# Reading an antibody interface with aspartate 1-decarboxylase

Our target is bacterial aspartate 1-decarboxylase, which makes β-alanine for pantothenate synthesis.

Target sequence: MERIMCKSKLHRATVTQAELYYEGSVTIDADLMDAADIIPYEKIQVVNINNGSRFESYAIQGKRRSGTICINGAAARNAAVGDHIIIITYANYTEEELKTFKPTIILMDKDNKIKDIKHTNEILEV

Starting antibody Fv: VH: QVQLQQSGPRLVRPSQTLSLTCAISGDSVTNSSAAWSWIRQSPSRGLEWLGRTFHYNRWRDDYAVSVKSRITVNPDTSRNQFTLQLNSVTPEDTALYYCAREHYDIKRMYLYLDYWGQGTLVTVSS VL: QSALTQPASVSGSPGQSITISCTGTSSDTRYMDYVSWYQQHPDKAPKVLLYEVSKRASGVSSRFSGSKSGNTASLTISGLQAEDQADYHCSSDTPEDPDVFGGGTKLTVL

The two are predicted to dock like this:
């Protein structure tokens, strides 16, 4: 049996751009993708803390060290520049894999730099 | 102390593949705080970063735009080394080739080349 | 042409201070927050001096210091010594590639 688990989170990222007329996706600084174990075209869920919207999209690699979080396409109607969001990935894990499972939680600062990396199930403040 | 020892042929004919090896001692090619890079140096072009491979949760590669279509950097975990393959070489690929360790701190989001191999002068000529 | 511009050469007398500049061409000056500086003596591999603009690598003398203003980074060598005669390279990210090097600066100690 496989369970769908929260694999990783970019917790409290800041939206830096919203591009309505681009193909639907979320462009993410490649360093943040590496830290959160996200590859290009991987499915992501976005939760907007400011307005409560939730949507699904896929990741596109942005420039390293740019701090870029750009909401592309129709989803740009669900986010404004400056909004705080949570980017969440999920994956299927077998019972064997779950024996050592821990999520990867990336805590972000206001400039989309990494404040901390946690591998724990503890409840986080928003 | 980290040491990088290069090996490989010094003469390659045009259109062939340039292959170089870099053996690592004092560190592991799987060290998640390091990337393993190839750099070349010529009088006309100066220092040129070519590409890197690194392991952070999975193997990743980055390649310079100018060589991206021709380059492969491969890790070899069993021998603790990494290799450069540059396909379809021309005389403009004549250079002194270095391997190097690149310090990788995903949390601080910076990289620099802290250990270098001895260099291998490769001539591409008929 | 490199995206990082350095002067081809600089010179100074022992005991003086000299400054080597490194200017990026990108309008996004944040890439210059990641400038590194390398010293290279003849027939030797480069050696890192500074990273992240101003942080000294382990074992590097405090005579080497770095700063940045806008799109220009600077390496300053104080108390110039004969062994400082070498080539100096800056490196940083650009929008296109990581680890792009400047053209290098030859420092001559008179």
């Amino acid at each position: 049996m496989e369970r769908i688990m929260c694999k990783s989170k970019l917790h409290r990222a800041t939206v830096t751009q919203a591009e309505l007329y681009y193909e639907g996706s979320v462009t993410i600084d490649a360093d943040l993708m590496d830290a959160a174990d996200i590859i290009p075209y991987e499915k992501i869920q976005v939760v907007n803390i400011n307005n409560g919207s939730r949507f699904e999209s896929y990741a596109i690699q942005g420039k390293r060290r740019s701090g870029t979080i750009c909401i592309n396409g129709a989803a740009a109607r669900n986010a404004a520049v400056g909004d705080h969001i949570i980017i969440i990935t999920y994956a299927n894990y077998t019972e064997e894999e779950l024996k050592t499972f821990k999520p990867t939680i990336i805590l972000m600062d206001k400039d989309n730099k990494i404040k901390d990396i946690k591998h724990t199930n503890e409840i986080l403040e928003v | 102390q980290v040491q990088l020892q290069q090996s490989g042929p010094r003469l390659v004919r045009p259109s062939q593949t340039l292959s170089l090896t870099c053996a690592i001692s004092g560190d592991s090619v799987t060290n998640s705080s390091a990337a393993w890079s190839w750099i070349r140096q010529s009088p006309s072009r100066g220092l040129e970063w070519l590409g890197r491979t690194f392991h952070y949760n999975r193997w990743r590669d980055d390649y310079a735009v100018s060589v991206k279509s021709r380059i492969t950097v491969n890790p070899d975990t069993s021998r603790n080394q990494f290799t450069l393959q540059l396909n379809s070489v021309t005389p403009e690929d004549t250079a002194l080739y270095y391997c190097a360790r690149e310090h990788y701190d995903i949390k601080r989001m910076y990289l620099y080349l802290d250990y270098w191999g001895q260099g291998t002068l490769v001539t591409v000529s008929s | 042409q490199s995206a990082l511009t350095q002067p081809a050469s600089v010179s100074g007398s022992p005991g003086q201070s000299i400054t080597i500049s490194c200017t990026g061409t990108s309008s996004d000056t944040r890439y210059m927050d990641y400038v590194s500086w390398y010293q290279q003596h003849p027939d030797k591999a480069p050696k890192v001096l500074l990273y992240e603009v101003s942080k000294r690598a382990s074992g590097v003398s405090s005579r080497f210091s770095g700063s940045k203003s806008g799109n220009t980074a600077s390496l300053t060598i104080s108390g110039l010594q004969a062994e400082d005669q070498a080539d100096y390279h800056c490196s940083s990210d650009t929008p296109e590639d990581p680890d792009v090097f400047g053209g290098g600066t030859k420092l001559t100690v008179l």

The target site combines an acidic stretch (Asp31, Asp34, Asp37), a basic loop (Lys63, Arg64, Arg65, Ser66) and a mixed segment from Asp111 to Ile117. Binder residues are marked VH or VL, and unmarked residues are the target's. Numbering runs sequentially along each chain.

Every structure and binding effect here, however plausible, is computed rather than measured. Each variant is compared with its parent, the best design so far.

## 1. VH Asn57 to Tyr

What does VH Asn57 to Tyr do to complex formation?

Prediction: It leaves it essentially unaffected.

In CDR-H2, the asparagine only grazes Asp34 and Asp37. The longer tyrosine rests against Asp37 and hydrogen-bonds to Thr104, while VH Met109 gains contact with Leu32. These additions bring no clear advantage, so the parent stays.

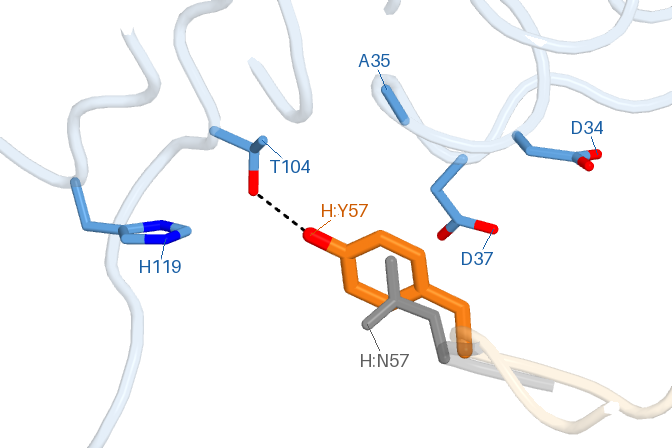
VH Asn57 to Tyr, with the old side chain gray, the new one orange, and target residues including Asp37 and Thr104 blue. Throughout, dashed lines are the polar contacts of just the one model drawn; the text goes by what most predictions agree on, which may be fewer bonds.

## 2. VL Tyr31 to Phe and VL Asp93 to Arg

Do VL Tyr31 to Phe and VL Asp93 to Arg together weaken binding?

Prediction: Yes, greatly.

In the parent, VL Asp93 of CDR-L3 forms a salt bridge with Arg65, and VL Tyr31 of CDR-L1 brushes Lys63 and Arg64. The variant cannot be placed reliably and is dropped. An arginine facing this basic loop probably meets repulsion, but we cannot separate that from losing the tyrosine hydroxyl.

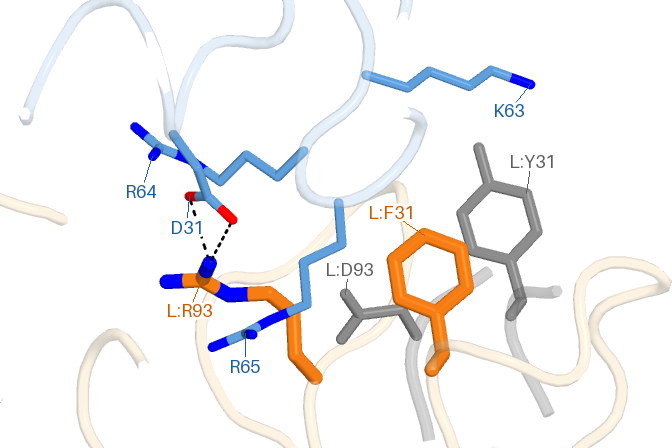
VL Tyr31 to Phe and VL Asp93 to Arg, with Lys63, Arg64 and Arg65.

## 3. VH Lys107 to Leu

VH Lys107 to Leu would impair recognition of the target. True?

Prediction: True, recognition would be impaired.

This CDR-H3 lysine lies against Ile114 and pairs with Asp116. Leucine cannot make that salt bridge, but without a trustworthy model of the complex, the cause remains uncertain. Lysine stays.

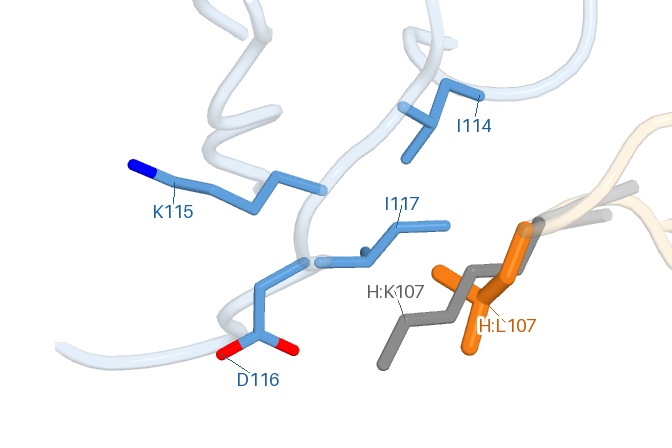
VH Lys107 to Leu, with Ile114 and Asp116.

## 4. VH Arg60 to Tyr and VH Lys107 to Met

Is VH Arg60 to Tyr with VH Lys107 to Met an improvement or a regression?

Prediction: A large regression.

VH Arg60 in CDR-H2 forms a salt bridge with Asp34, as VH Lys107 does with Asp116. Both charges disappear, and no dependable binding geometry emerges. Losing two bridges may be too costly, though neither substitution is tested alone. Neither is kept.

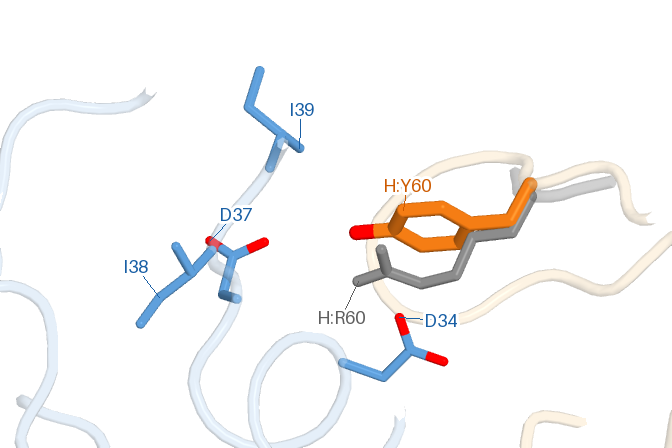
VH Arg60 to Tyr, overlaid on the parent's pose, with Asp34 and Asp37.

## 5. VH Lys107 to Ile

How does VH Lys107 to Ile affect complex formation?

Prediction: It changes little.

Isoleucine gives up the Asp116 bridge and the Ile114 contact, settling against Ile117. Hydrophobic packing may compensate, although the contacts do not explain why the similar leucine fares worse. The parent stays.

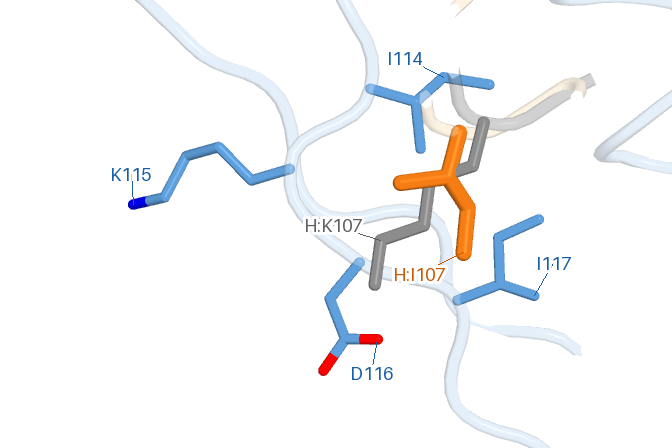
VH Lys107 to Ile, with Ile114, Asp116 and Ile117.

## 6. VH Leu111 to Gln

Does VH Leu111 to Gln weaken binding?

Prediction: No, binding looks unaffected.

The CDR-H3 leucine leans on Arg65, whereas glutamine hydrogen-bonds to it. Arginine offers both a hydrocarbon stem and a polar tip, so this may be an even trade. Leucine is retained.

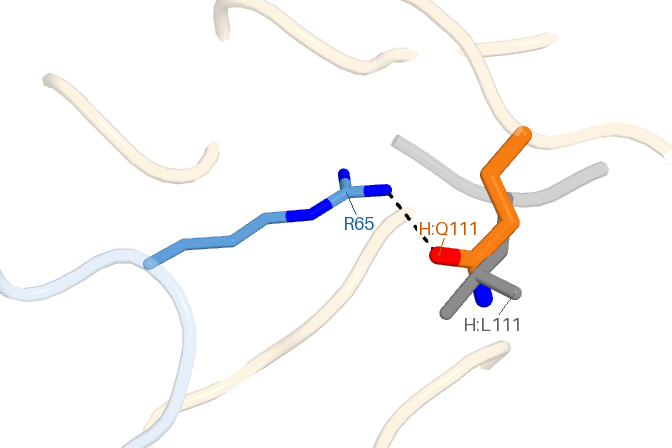
VH Leu111 to Gln, with Arg65.

## 7. VL Pro95 to Ala

VL Pro95 to Ala would impair recognition. True?

Prediction: Not true; recognition would improve.

The backbone of this CDR-L3 proline hydrogen-bonds to Lys63, which alanine scarcely reaches. VH Tyr56 also loses contact with Ala35. However, VL Arg30 now presses against Ser66 and gains hydrogen bonds to the backbones of Arg65 and Asp111. Removing proline's rigid ring may let the neighbouring loops settle differently. This variant becomes the parent.

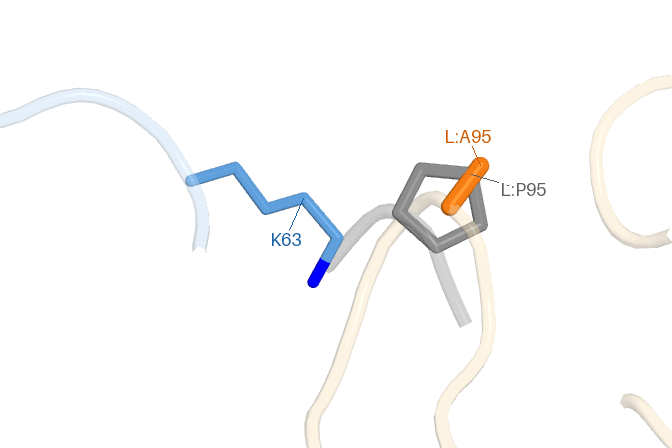
VL Pro95 to Ala, with Lys63 and the old binder overlaid on the new pose.

## 8. VH Lys107 to Ile

On this parent, is VH Lys107 to Ile an improvement or a regression?

Prediction: Neither; it performs on par.

Lysine's packing and salt bridge with Asp116 give way to isoleucine's contact with Ile114. Again, a nonpolar contact seems able to replace the charge pair. The parent is unchanged.

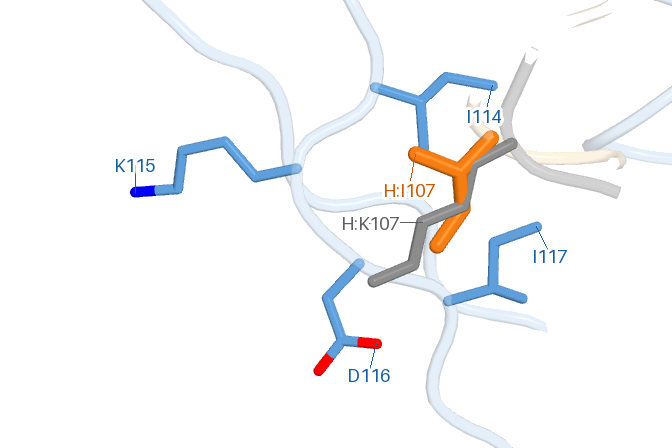
VH Lys107 to Ile, with Ile114 through Ile117.

## 9. VL Asp33 to Tyr

What should VL Asp33 to Tyr do to complex formation?

Prediction: Complex formation is disfavoured.

The CDR-L1 aspartate forms a salt bridge with Lys113, while tyrosine only lies against it. Packing shifts in CDR-H3, and both VH Met109 and VL Arg30 lose hydrogen bonds to Arg65. The bulky ring may therefore disturb its surroundings. Aspartate stays.

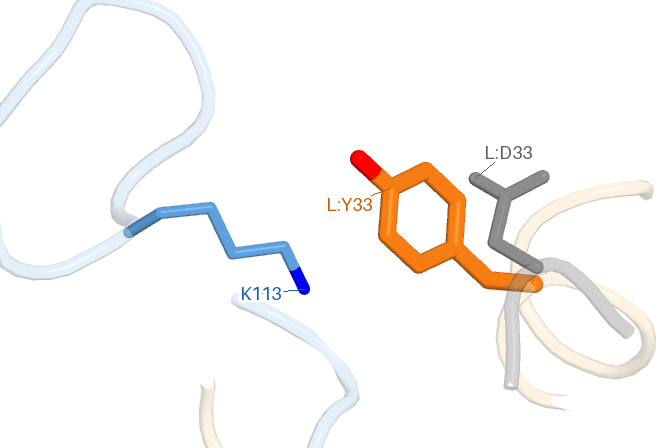
VL Asp33 to Tyr, with Lys113 and the old binder overlaid on the new pose.

## 10. VL Asp99 to Arg

Does VL Asp99 to Arg weaken binding?

Prediction: No, it strengthens it.

Neither side chain at this CDR-L3 position holds a lasting contact with the target, so the effect is presumably indirect. VL Asp93 gains a salt bridge with Lys63 and loses its packing against Arg65, which VH Met109 picks up. VH Ile106 shifts from Ile117 to Asp31. How the charge reversal causes this is unclear. Arginine is carried forward.

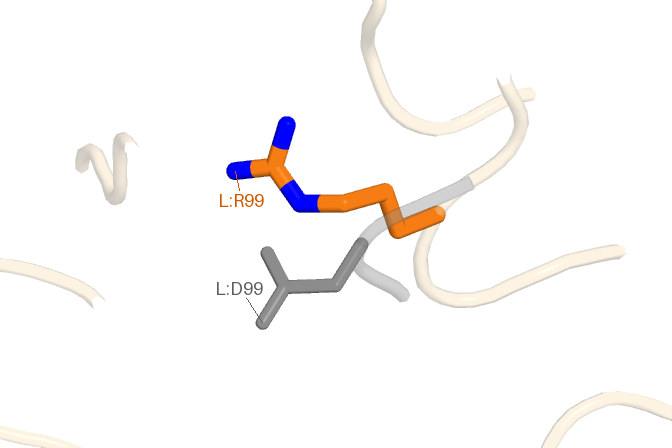
VL Asp99 to Arg, with no target residue near enough to draw.

## 11. VH Arg60 to Lys and VH Tyr110 to Leu

Combining VH Arg60 to Lys with VH Tyr110 to Leu would impair recognition. True?

Prediction: Not true; recognition would improve.

Lysine preserves the packing and salt bridge with Asp34 while avoiding arginine's close approach to the positive Arg64. In CDR-H3, the tyrosine skims Arg65, and leucine makes no consistent contact. VH Asn57 also closes onto Asp37. Reduced repulsion is a plausible explanation, but either substitution could contribute. Both enter the parent.

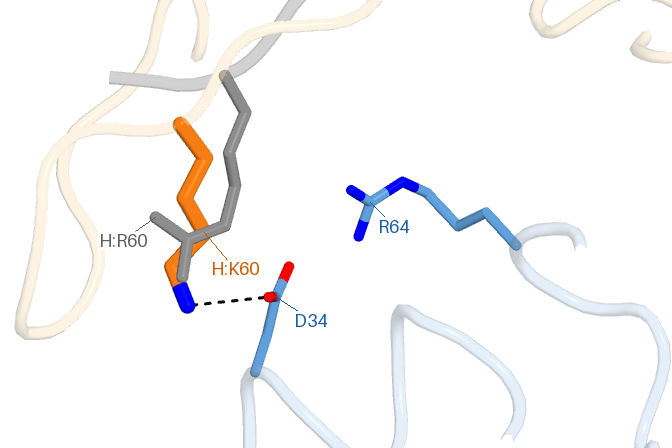
VH Arg60 to Lys, with Asp34 and Arg64.

## 12. VL Asp33 to Ser

Is VL Asp33 to Ser an improvement or a regression?

Prediction: Neither; it roughly matches the parent.

Serine loses the Lys113 bridge, while VH Phe54 gains contact with Arg64. The bridge thus looks dispensable, suggesting that tyrosine's earlier penalty owes more to bulk than to lost charge. The parent stays.

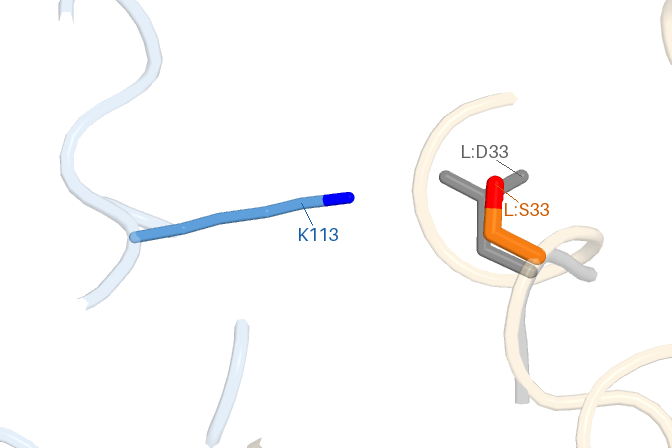
VL Asp33 to Ser, with Lys113.

## 13. VL Arg30 to Asn and VL Tyr31 to Glu

How do VL Arg30 to Asn and VL Tyr31 to Glu together affect complex formation?

Prediction: It is strongly disfavoured.

The arginine hydrogen-bonds to the backbones of Arg65, Ser66 and Asp111, and the tyrosine now lies across Lys63, Arg65 and Ser66. The shorter asparagine holds none of these, and glutamate merely brushes Lys63. The bridge from VL Asp33 to Lys113 also goes, as does VH Met109's contact with Ile114. New VH contacts with Asp34 and Ala35 apparently cannot replace CDR-L1's grip. We cannot divide the blame, and both substitutions are dropped.

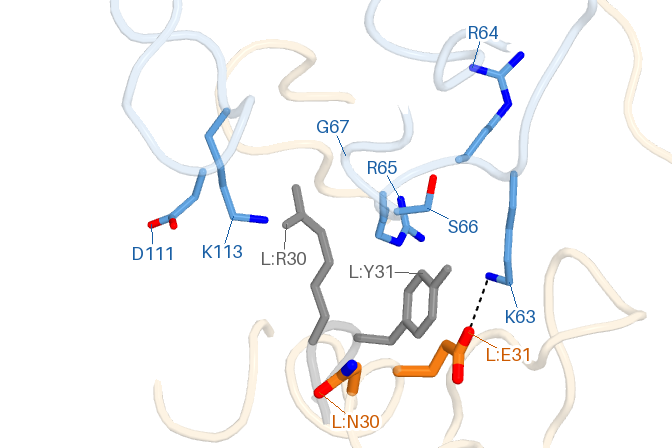
VL Arg30 to Asn and VL Tyr31 to Glu, with Lys63, Arg65, Ser66 and Asp111.

## 14. VH Tyr56 to Ser and VH Tyr104 to Arg

Do VH Tyr56 to Ser and VH Tyr104 to Arg together weaken binding?

Prediction: No, binding looks much the same.

VH Tyr56 rests on Asp34 and VH Tyr104 hydrogen-bonds to it, but their replacements hardly reach it. VH Arg58 loses its Asp37 bridge, and VH Ile106 leaves Asp31 and Ala35. In apparent compensation, VH Asn57 hydrogen-bonds to Asp37, VH Arg108 bonds to Ala35's backbone, and VH Lys107 meets Ile114. The parent stays.

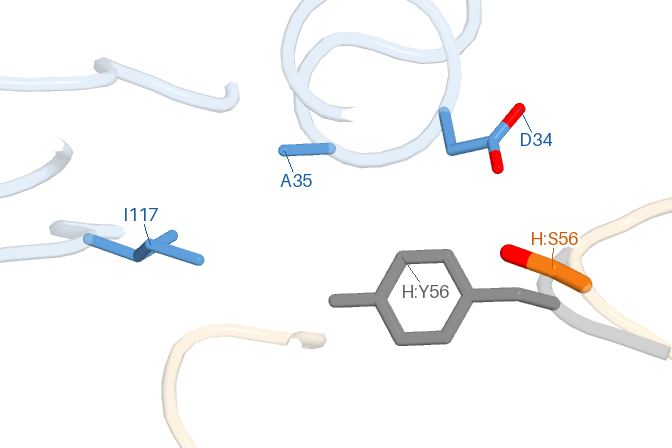
VH Tyr56 to Ser, with Asp34 and Ala35.

## What does this target want?

The best design is variant 11, carrying VL Pro95 to Ala, VL Asp99 to Arg, VH Arg60 to Lys and VH Tyr110 to Leu. It is predicted to bind far better than the start, with a confidently modelled interface.

Final sequence: VH: QVQLQQSGPRLVRPSQTLSLTCAISGDSVTNSSAAWSWIRQSPSRGLEWLGRTFHYNRWKDDYAVSVKSRITVNPDTSRNQFTLQLNSVTPEDTALYYCAREHYDIKRMLLYLDYWGQGTLVTVSS VL: QSALTQPASVSGSPGQSITISCTGTSSDTRYMDYVSWYQQHPDKAPKVLLYEVSKRASGVSSRFSGSKSGNTASLTISGLQAEDQADYHCSSDTAEDPRVFGGGTKLTVL

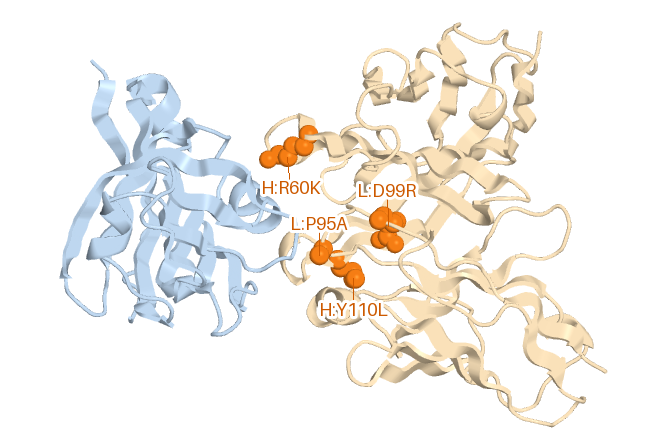
The final complex, with the target pale blue, the binder pale orange and substituted side chains as orange spheres.

At the basic loop, the predictions favour a long hydrogen-bond donor at VL Arg30, an aromatic ring at VL Tyr31 and an acid at VL Asp93, although these are only tested in paired substitutions. At the acidic stretch, they favour positive partners, with VH Arg58 meeting Asp37 and VH Lys60 meeting Asp34 without crowding Arg64. Nonpolar VH Ile106 and VH Met109 supply packing, while VL Ala95 and VL Arg99 seem to help indirectly.

VH position 107 accepts lysine or isoleucine, VH 111 leucine or glutamine, and VL 33 aspartate or serine. The predictions argue against leucine at VH 107, tyrosine at VL 33, and the paired substitutions that reverse VL 93's charge, neutralise VH 60 and 107, or strip CDR-L1 of its arginine and tyrosine.